The difficulty of this site is that it asks for two kinds of chemistry at once. Part of it is an exposed strand edge, whose backbone groups need hydrogen-bonding partners. Around that edge lie greasy and aromatic side chains that gain from being covered, interspersed with polar and charged ones that are costly to bury without a partner. A binder has to match the edge and cover the grease without stranding charge.

The target is the type I restriction modification DNA specificity domain-containing protein from Anaerotignum propionicum; proteins of this family recognize the DNA sequence on which a restriction-modification complex acts. Structures and binding effects alike were computed here, not measured.

Target sequence: MLTLKSISSNGYIEKDLLEDYYATEKLNSNYISQKDDIIVRISSPYTAVLIDGTTEGFVISSYFTVIRSNKNKLLPEYLYWLLNNEETLKTIQKNNFGNILGSIRPQFFSDMEIFLLPLNEQQRISELNLLFMKEQKLLEDLKNEKKLKAKLVLEKYYGKMKGNR

Starting binder, an 80-residue minibinder: DDDDDDDDDDVFFFDIDAVGDDGRVRVSHTMPAPSRARLRALRRRLRALRASGGDPEDIRLLQARIDYYEEFRELAERRQ

Co-folded model of the target and the binder:
């Protein structure tokens, strides 16, 4: 199940936080993630996440809204980048006027205007964004490993010093 | 018949057809507006959570979900 806890603030999914609740729920198959879906938190932070082949087939939490596109002129990867763009987030906050910690307004999606680049330019931006996101995830993973190593080294040293006295 | 809408999960969908050449994207809803029974159930859950002294973040998230449902219904009604 894709939950609020399974999504990083940077817009990627922490697969270790996913649970396999994908039982056969044939009645509501639209609530199962599909490749190229974009799921958006309806509460702040309004992070968008792109579903890929490793994150499809999970039940989507009711704390998201789902965007499925007919992809004739709009790449899902491009829309994903746009939705996480600082300008888009500012527009969402303006549309939430008087509701600072509230939900995103569904009218934001209904009235959304997208500058529709040629498909090759959409693809170029999307490929670059995904590469930057992969780099950011690797750096975060390395940072966490180094923090754990430092903790373990210091705990071992302290334990040795205590045991000597 | 009447229970089909009440049996749906609470996930809302926007289908996007990129049909405009002016940079606009046509958006539609794939789900009907949530039932008033669902809204009443969510409001009861919120009241219970507040009364029990629930986590403020859980209260905020549930309130946001209720507000989204209400705004979605209003949007659907204005289109008529």
């Amino acid at each position: 199940m894709l939950t609020l806890k399974s999504i990083s603030s940077n817009g990627y999914i922490e697969k270790d936080l996913l649970e396999d609740y994908y039982a056969t729920e044939k009645l509501n198959s639209n609530y199962i993630s599909q490749k190229d879906d974009i799921i958006v938190r309806i509460s702040s932070p309004y992070t968008a996440v792109l579903i890929d082949g490793t994150t499809e087939g999970f039940v989507i939490s009711s704390y998201f809204t789902v965007i499925r596109s007919n992809k004739n002129k709009l790449l899902p990867e491009y829309l994903y980048w746009l939705l996480n763009n600082e300008e888009t987030l500012k527009t969402i906050q303006k549309n939430n006027f008087g509701n600072i910690l509230g939900s995103i307004r569904p009218q934001f999606f209904s009235d959304m205007e997208i500058f529709l680049l040629p498909l090759n330019e959409q693809q170029r931006i999307s490929e670059l964004n995904l590469l930057f996101m992969k780099e950011q995830k690797l750096l975060e993973d390395l940072k966490n490993e180094k923090k754990l190593k430092a903790k373990l080294v210091l705990e071992k040293y302290y334990g040795k010093m205590k045991g000597n006295r | 018949d009447d229970d089909d809408d009440d049996d749906d999960d609470d996930v809302f969908f926007f289908d996007i057809d990129a049909v405009g050449d002016d940079g606009r994207v046509r958006v539609s809803h794939t789900m009907p507006a949530p039932s008033r029974a669902r809204l009443r159930a969510l409001r009861r859950r919120l009241r219970a959570l507040r009364a029990s002294g629930g986590d403020p973040e859980d209260i905020r998230l549930l309130q946001a979900r209720i507000d989204y449902y209400e705004e979605f219904r209003e949007l659907a009604e204005r289109r008529q």

In the starting model, the binder's first strand pairs with the target strand around V66 and R68. Its second strand runs near I114, and its second helix lies across I42, Y63 and P106. The starting binder was the first parent sequence.

## Variant 1: V11L, F14N, Y68I

These replacements fell in the loop before strand 1, in strand 1 and in helix 2. Together they gave a large predicted loss, and the parent sequence stayed as it was. In the parent, V11 touched the target's Y31 and V66, F14 covered P106 and F109, and Y68 lay against I42, T65, I104 and P106 while hydrogen-bonding to T65. The variant's model was too uncertain for its contacts to be read. Polar asparagine in place of a buried phenylalanine is a plausible contributor, but the three changes cannot be separated.

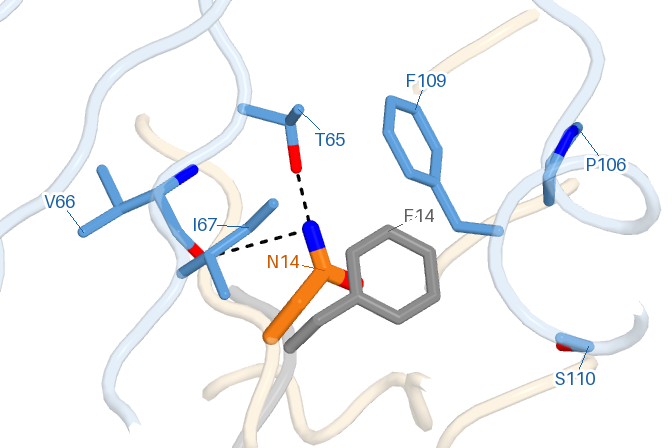
Close-up of F14N near target residues V66, P106 and F109, with the old side chain in gray, the new one in orange and the target's residues in blue. These views use one predicted model apiece and draw its polar contacts as dashes; the text goes by what most predictions agree on, which may be fewer bonds.

## Variant 2: D9F

This single replacement, in the loop leading into strand 1, is expected to enhance affinity, and it was carried forward. D9 had rested against the target's Y31 with its negative charge close to that of E25. F9 kept the backbone hydrogen bond to Y31 and reached M1, Y21, L27, Y31 and V59. The likely reason is that an aromatic ring suits this greasy pocket better than an acid beside another acid.

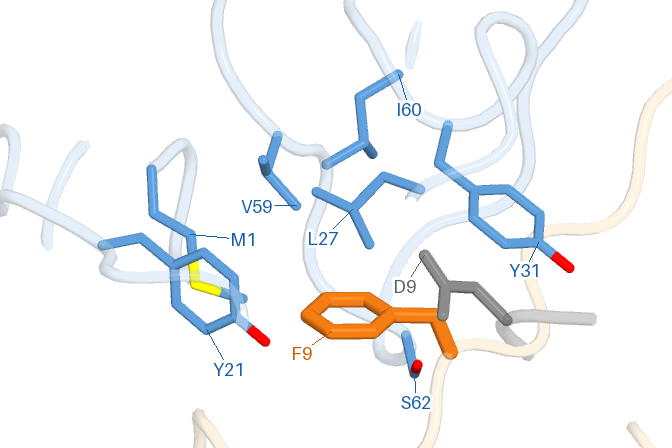
Close-up of D9F with target residues M1, Y21, L27, Y31 and V59.

## Variant 3: D7H, D8E, F13D

With two changes in the acidic N-terminal loop and one in strand 1, this variant was less likely to bind, by the model; the parent sequence was retained. F13 had covered N30, Y31, V66 and R68 on the target, whereas D13 formed only a salt bridge with R68. H7, like D7, made no steady contact, and E8 lost the backbone hydrogen bond that D8 had made to S62. One salt bridge probably did not repay the lost nonpolar contact, though the other changes may have contributed.

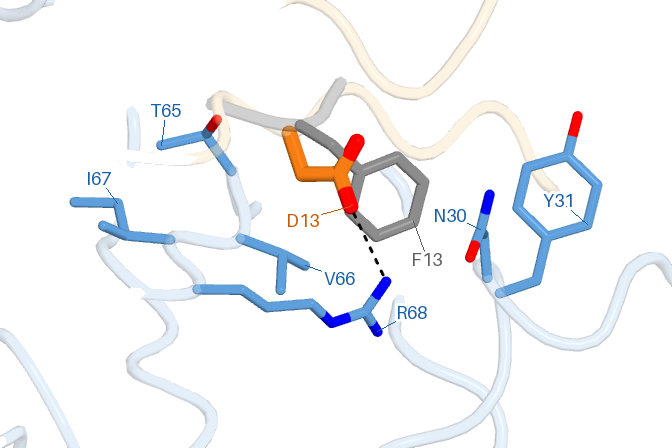
Close-up of F13D with target residues N30, Y31, V66 and R68.

## Variant 4: F13V, V25P, E71D

One replacement in each strand and one in helix 2 brought a predicted gain, and all three entered the parent sequence. V13 still touched V66 and R68 but gave up N30 and Y31. P25 extended the contact V25 had made with I114 to S110 and M112. D71 stayed against P106 without E71's salt bridge to R105, and R24 also lost its salt bridge to E113. The broader nonpolar contact at P25 may have outweighed those losses, but no single change can claim the gain.

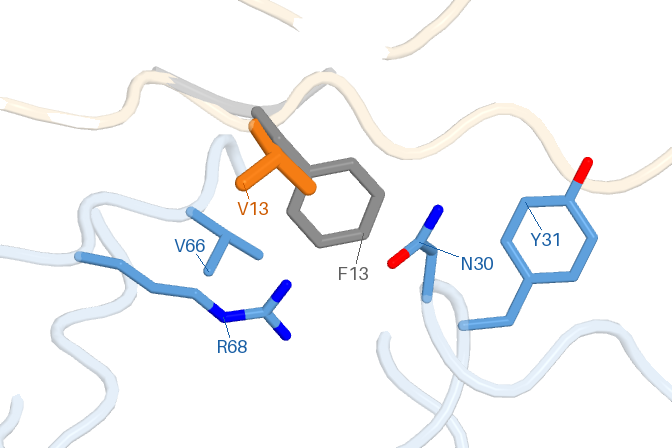
Close-up of F13V with target residues N30, Y31, V66 and R68.

## Variant 5: D15K, D17Y, R65K

A large predicted loss followed these replacements, two in strand 1 and one in helix 2, so the parent sequence did not change. D17's backbone hydrogen bond to N70 disappeared, and Y17 made only marginal contacts around E113. K65 kept S62 and Y63 but lost R65's contact with I42. The whole binder also settled differently on the target, and M31 came away from N30 and Y31. With that much movement, the contacts do not single out a cause.

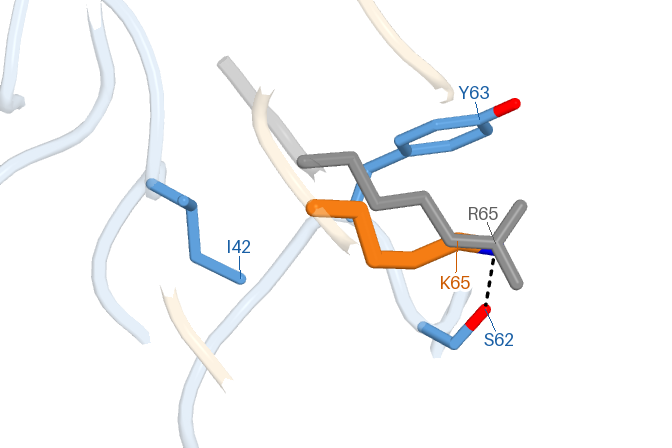
Close-up of R65K with target residues I42, S62 and Y63.

## Variant 6: G23Y, L62Y

This pair, at the start of strand 2 and in helix 2, is expected to reduce affinity, and the parent sequence was kept. G23 had paired with the target's I114 through backbone hydrogen bonding. Y23 lost that pairing and lay against L116 instead, while V19 let go of both I114 and L116. Position 62 grazed Y63 before and after. Tyrosine's bulk is probably a poor fit where glycine sat.

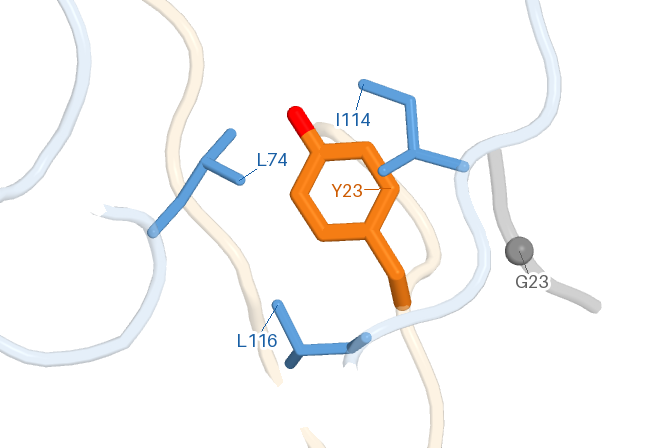
Close-up of G23Y with target residues L74, I114 and L116, the old binder laid onto the new pose.

## Variant 7: F9V

Made alone in the N-terminal loop, this replacement gave a predicted loss and was not carried forward. V9 still met Y21, L27, Y31 and V59, but the backbone hydrogen bond to Y31 was gone, as was V11's contact with that tyrosine. In this context, the smaller side chain probably covered less of the pocket than phenylalanine did.

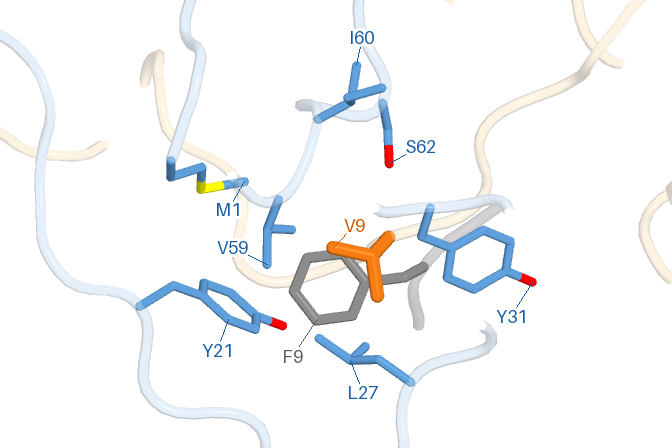
Close-up of F9V with target residues Y21, L27, Y31 and V59.

## Variant 8: F12Y, L61V, F72E

One change in strand 1 and two in helix 2 made binding much less likely, by the model. The parent sequence stood. Y12 kept its backbone pairing with V66 but lost the backbone hydrogen bond to T65. V61 held on to Y63 and lost L4. E72 only grazed P106, which F72 had covered. An acid is a plausible mismatch for nonpolar P106, although the share of each change is unknown.

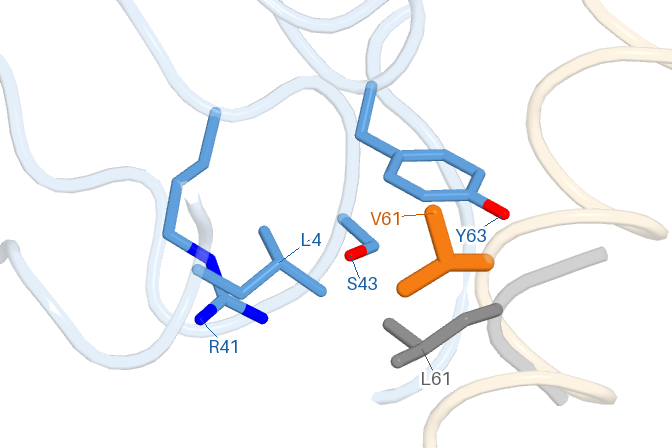
Close-up of L61V with target residues L4 and Y63.

## Variant 9: R65P, L75Q

These two helix 2 replacements are expected to reduce affinity strongly, and neither was kept. R65 had touched I42, S62 and Y63; P65 retained only Y63. L75 had covered P106, while Q75 turned to Q107. Proline's smaller side chain probably spans less of the surface than arginine's, but the effect of L75Q cannot be separated from it.

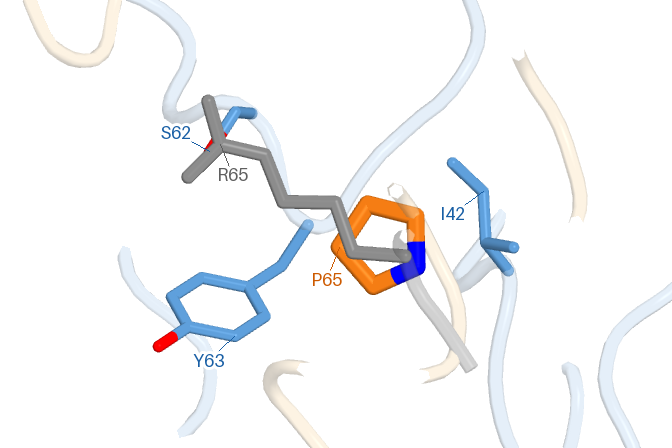
Close-up of R65P with target residues I42, S62 and Y63.

## Variant 10: D10R, L75Y

Combining a loop replacement with one in helix 2 gave a predicted gain, and both became part of the parent sequence. D10 had made a backbone hydrogen bond to S62; R10 instead lay against Y31. Y75 kept L75's contact with P106, added Q107 and hydrogen-bonded to S110. Tyrosine, both aromatic and polar, appears to suit this mixed patch, though R10 may share the credit.

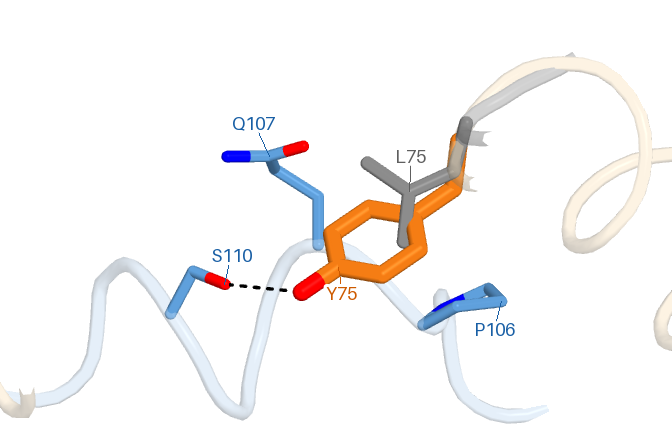
Close-up of L75Y with target residues P106, Q107 and S110.

## Variant 11: F9A, R10M

For these neighboring loop replacements, the model predicted essentially no change in affinity, and the parent sequence was retained. A9 gave up every contact F9's ring had made with M1, Y21, L27, Y31 and V59. M10 still covered Y31. Residues 7 to 10 all gained backbone hydrogen bonds to S62, which may have offset the lost nonpolar contact.

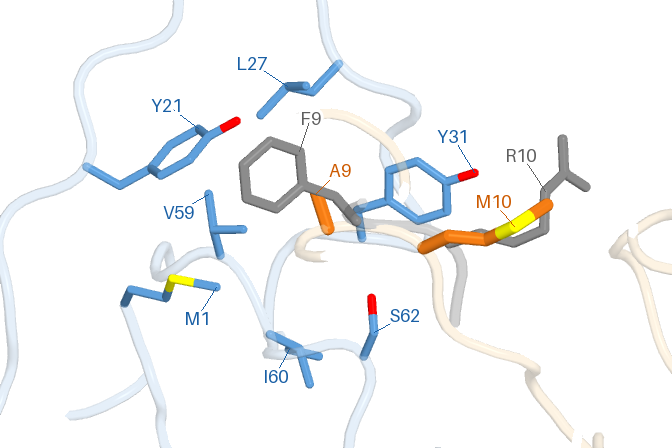
Close-up of F9A and R10M with target residues Y21, Y31, V59 and S62.

## Variant 12: V11T, L62Q, Y68M

A large predicted loss accompanied this set, one change in the loop and two in helix 2. The parent sequence was unchanged. V11 had covered Y31, I60 and V66, whereas T11 was left with a hydrogen bond to the backbone of F64. M68 kept I42 and P106 but lost T65, including its hydrogen bond, and I104. Q62 touched Y63 as slightly as L62 had. Losing Y68's combination of aromatic ring and polar group probably hurt, but V11T came with it.

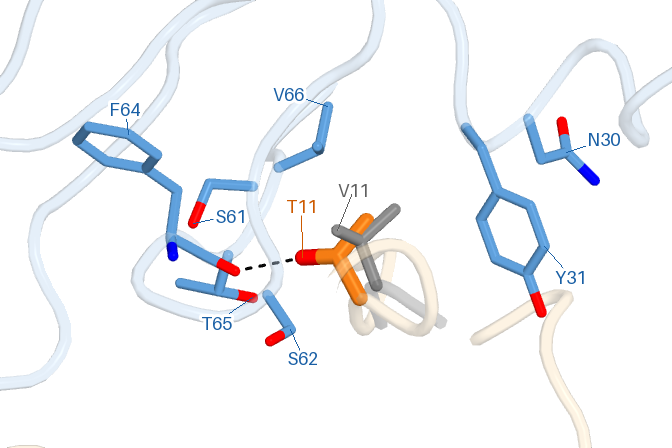
Close-up of V11T with target residues Y31, F64 and V66.

## Variant 13: F14H, D22F

By the model, this variant, altered in strand 1 and in the turn between the strands, was less likely to bind, and the parent sequence remained in place. H14 kept F14's backbone pairing with V66 and R68 and its contacts with P106 and F109, and added a hydrogen bond to T65. F22, like D22, only brushed E113. Elsewhere, Y75 lost its hydrogen bond to S110 and V19 its contact with I114. Histidine's greater polarity may suit this greasy spot less well, but the contacts leave the result only partly explained.

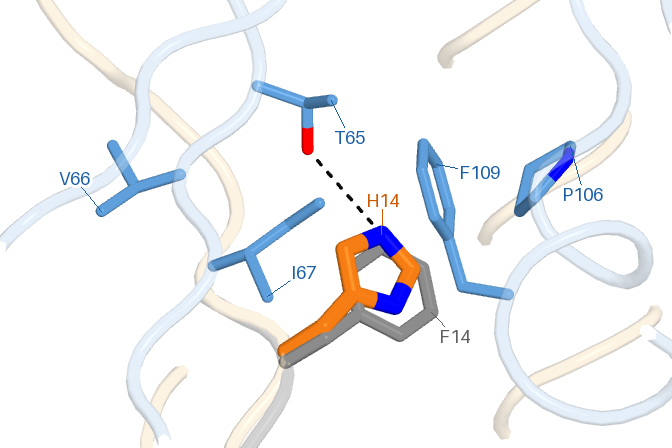
Close-up of F14H with target residues T65, V66, P106 and F109.

## Variant 14: G23V, R60Y

These replacements, in strand 2 and helix 2, produced a large predicted loss and were not adopted. V23 preserved the backbone pairing with I114 and added F115. R60 had sat near the like charge of R41 while hydrogen-bonding to the backbone of S44; Y60 removed that repulsion, but its hydrogen bond went to the backbone of L101 instead. V19 again lost I114 and L116. Added bulk at position 23 may be the problem, yet the contacts alone do not account for so large a loss.

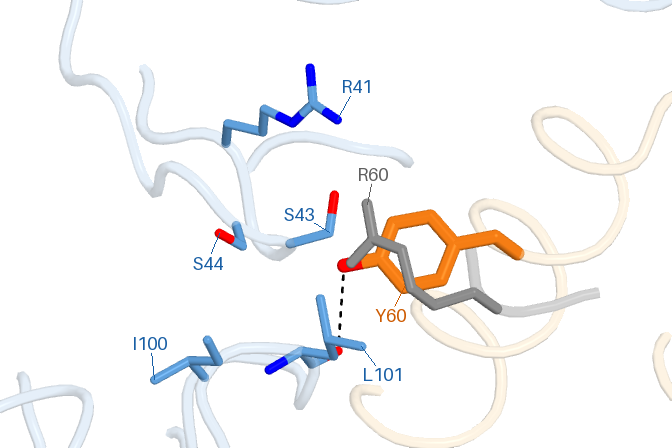
Close-up of R60Y with target residues R41, S43, S44 and L101.

## Variant 15: F9V, T30P, M31V

One replacement in the N-terminal loop and two in the loop after strand 2 gave a predicted gain, and all three were carried forward. V9 kept Y21 and V59 but released M1, L27 and Y31; its backbone, like that of R10, now hydrogen-bonded to S62. P30 made fuller contact with N30 than T30 had, and V31 held N30 and Y31 as M31 did. The added backbone hydrogen bonds may compensate for the smaller side chain at position 9, but the three effects cannot be separated.

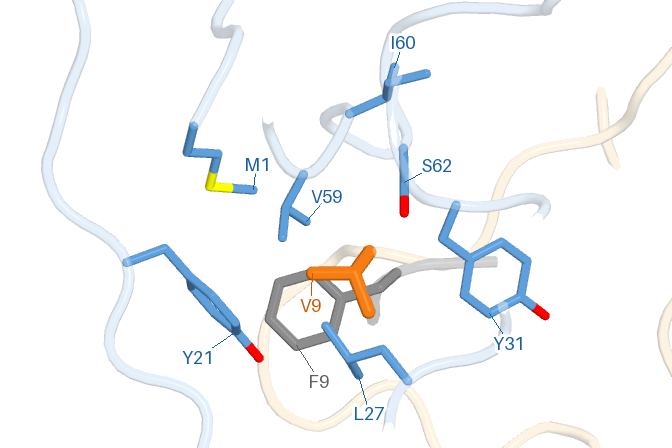
Close-up of F9V with target residues Y21, Y31, V59 and S62.

## What this target wants

The last parent sequence was the best overall, with a large predicted gain over the starting binder.

Final binder: DDDDDDDDVRVFVFDIDAVGDDGRPRVSHPVPAPSRARLRALRRRLRALRASGGDPEDIRLLQARIDYYEDFREYAERRQ

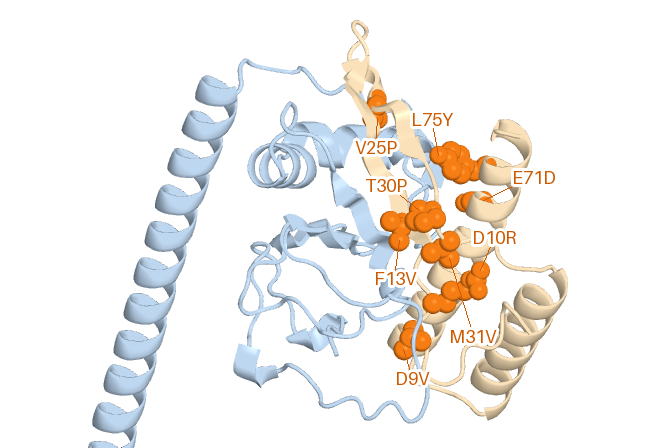
The whole final complex, with the target in pale blue, the binder in pale orange and the side chains that differ from the start shown as orange spheres.

The predictions favor a binder whose first strand pairs with the target's backbone at V66 and R68 while nonpolar side chains cover the surface around it. Position 9 gives the clearest lesson, because two variants changed it alone: phenylalanine improved on aspartate, and valine then did worse than phenylalanine. Valine returned in a successful combination, so its value seems to depend on its surroundings. An acid near E25 is best avoided.

Elsewhere, the evidence comes from combined changes and is less certain. Position 13 favored valine and position 14 phenylalanine; polar or acidic replacements there accompanied losses. Valine at 11 outlasted leucine and threonine. In helix 2, Y68 is worth keeping for its contacts with I42, I104 and P106 and its hydrogen bond to T65, since isoleucine and methionine both came with large losses. R65 likewise outlasted lysine and proline. Position 75 favored tyrosine, which can meet P106, Q107 and S110, while F72 suits P106 better than an acid seems to.

Glycine at 23 looks safest, as tyrosine and valine both accompanied losses. Salt bridges at the rim seem less essential: those to R105 and E113 disappeared in a variant with a predicted gain.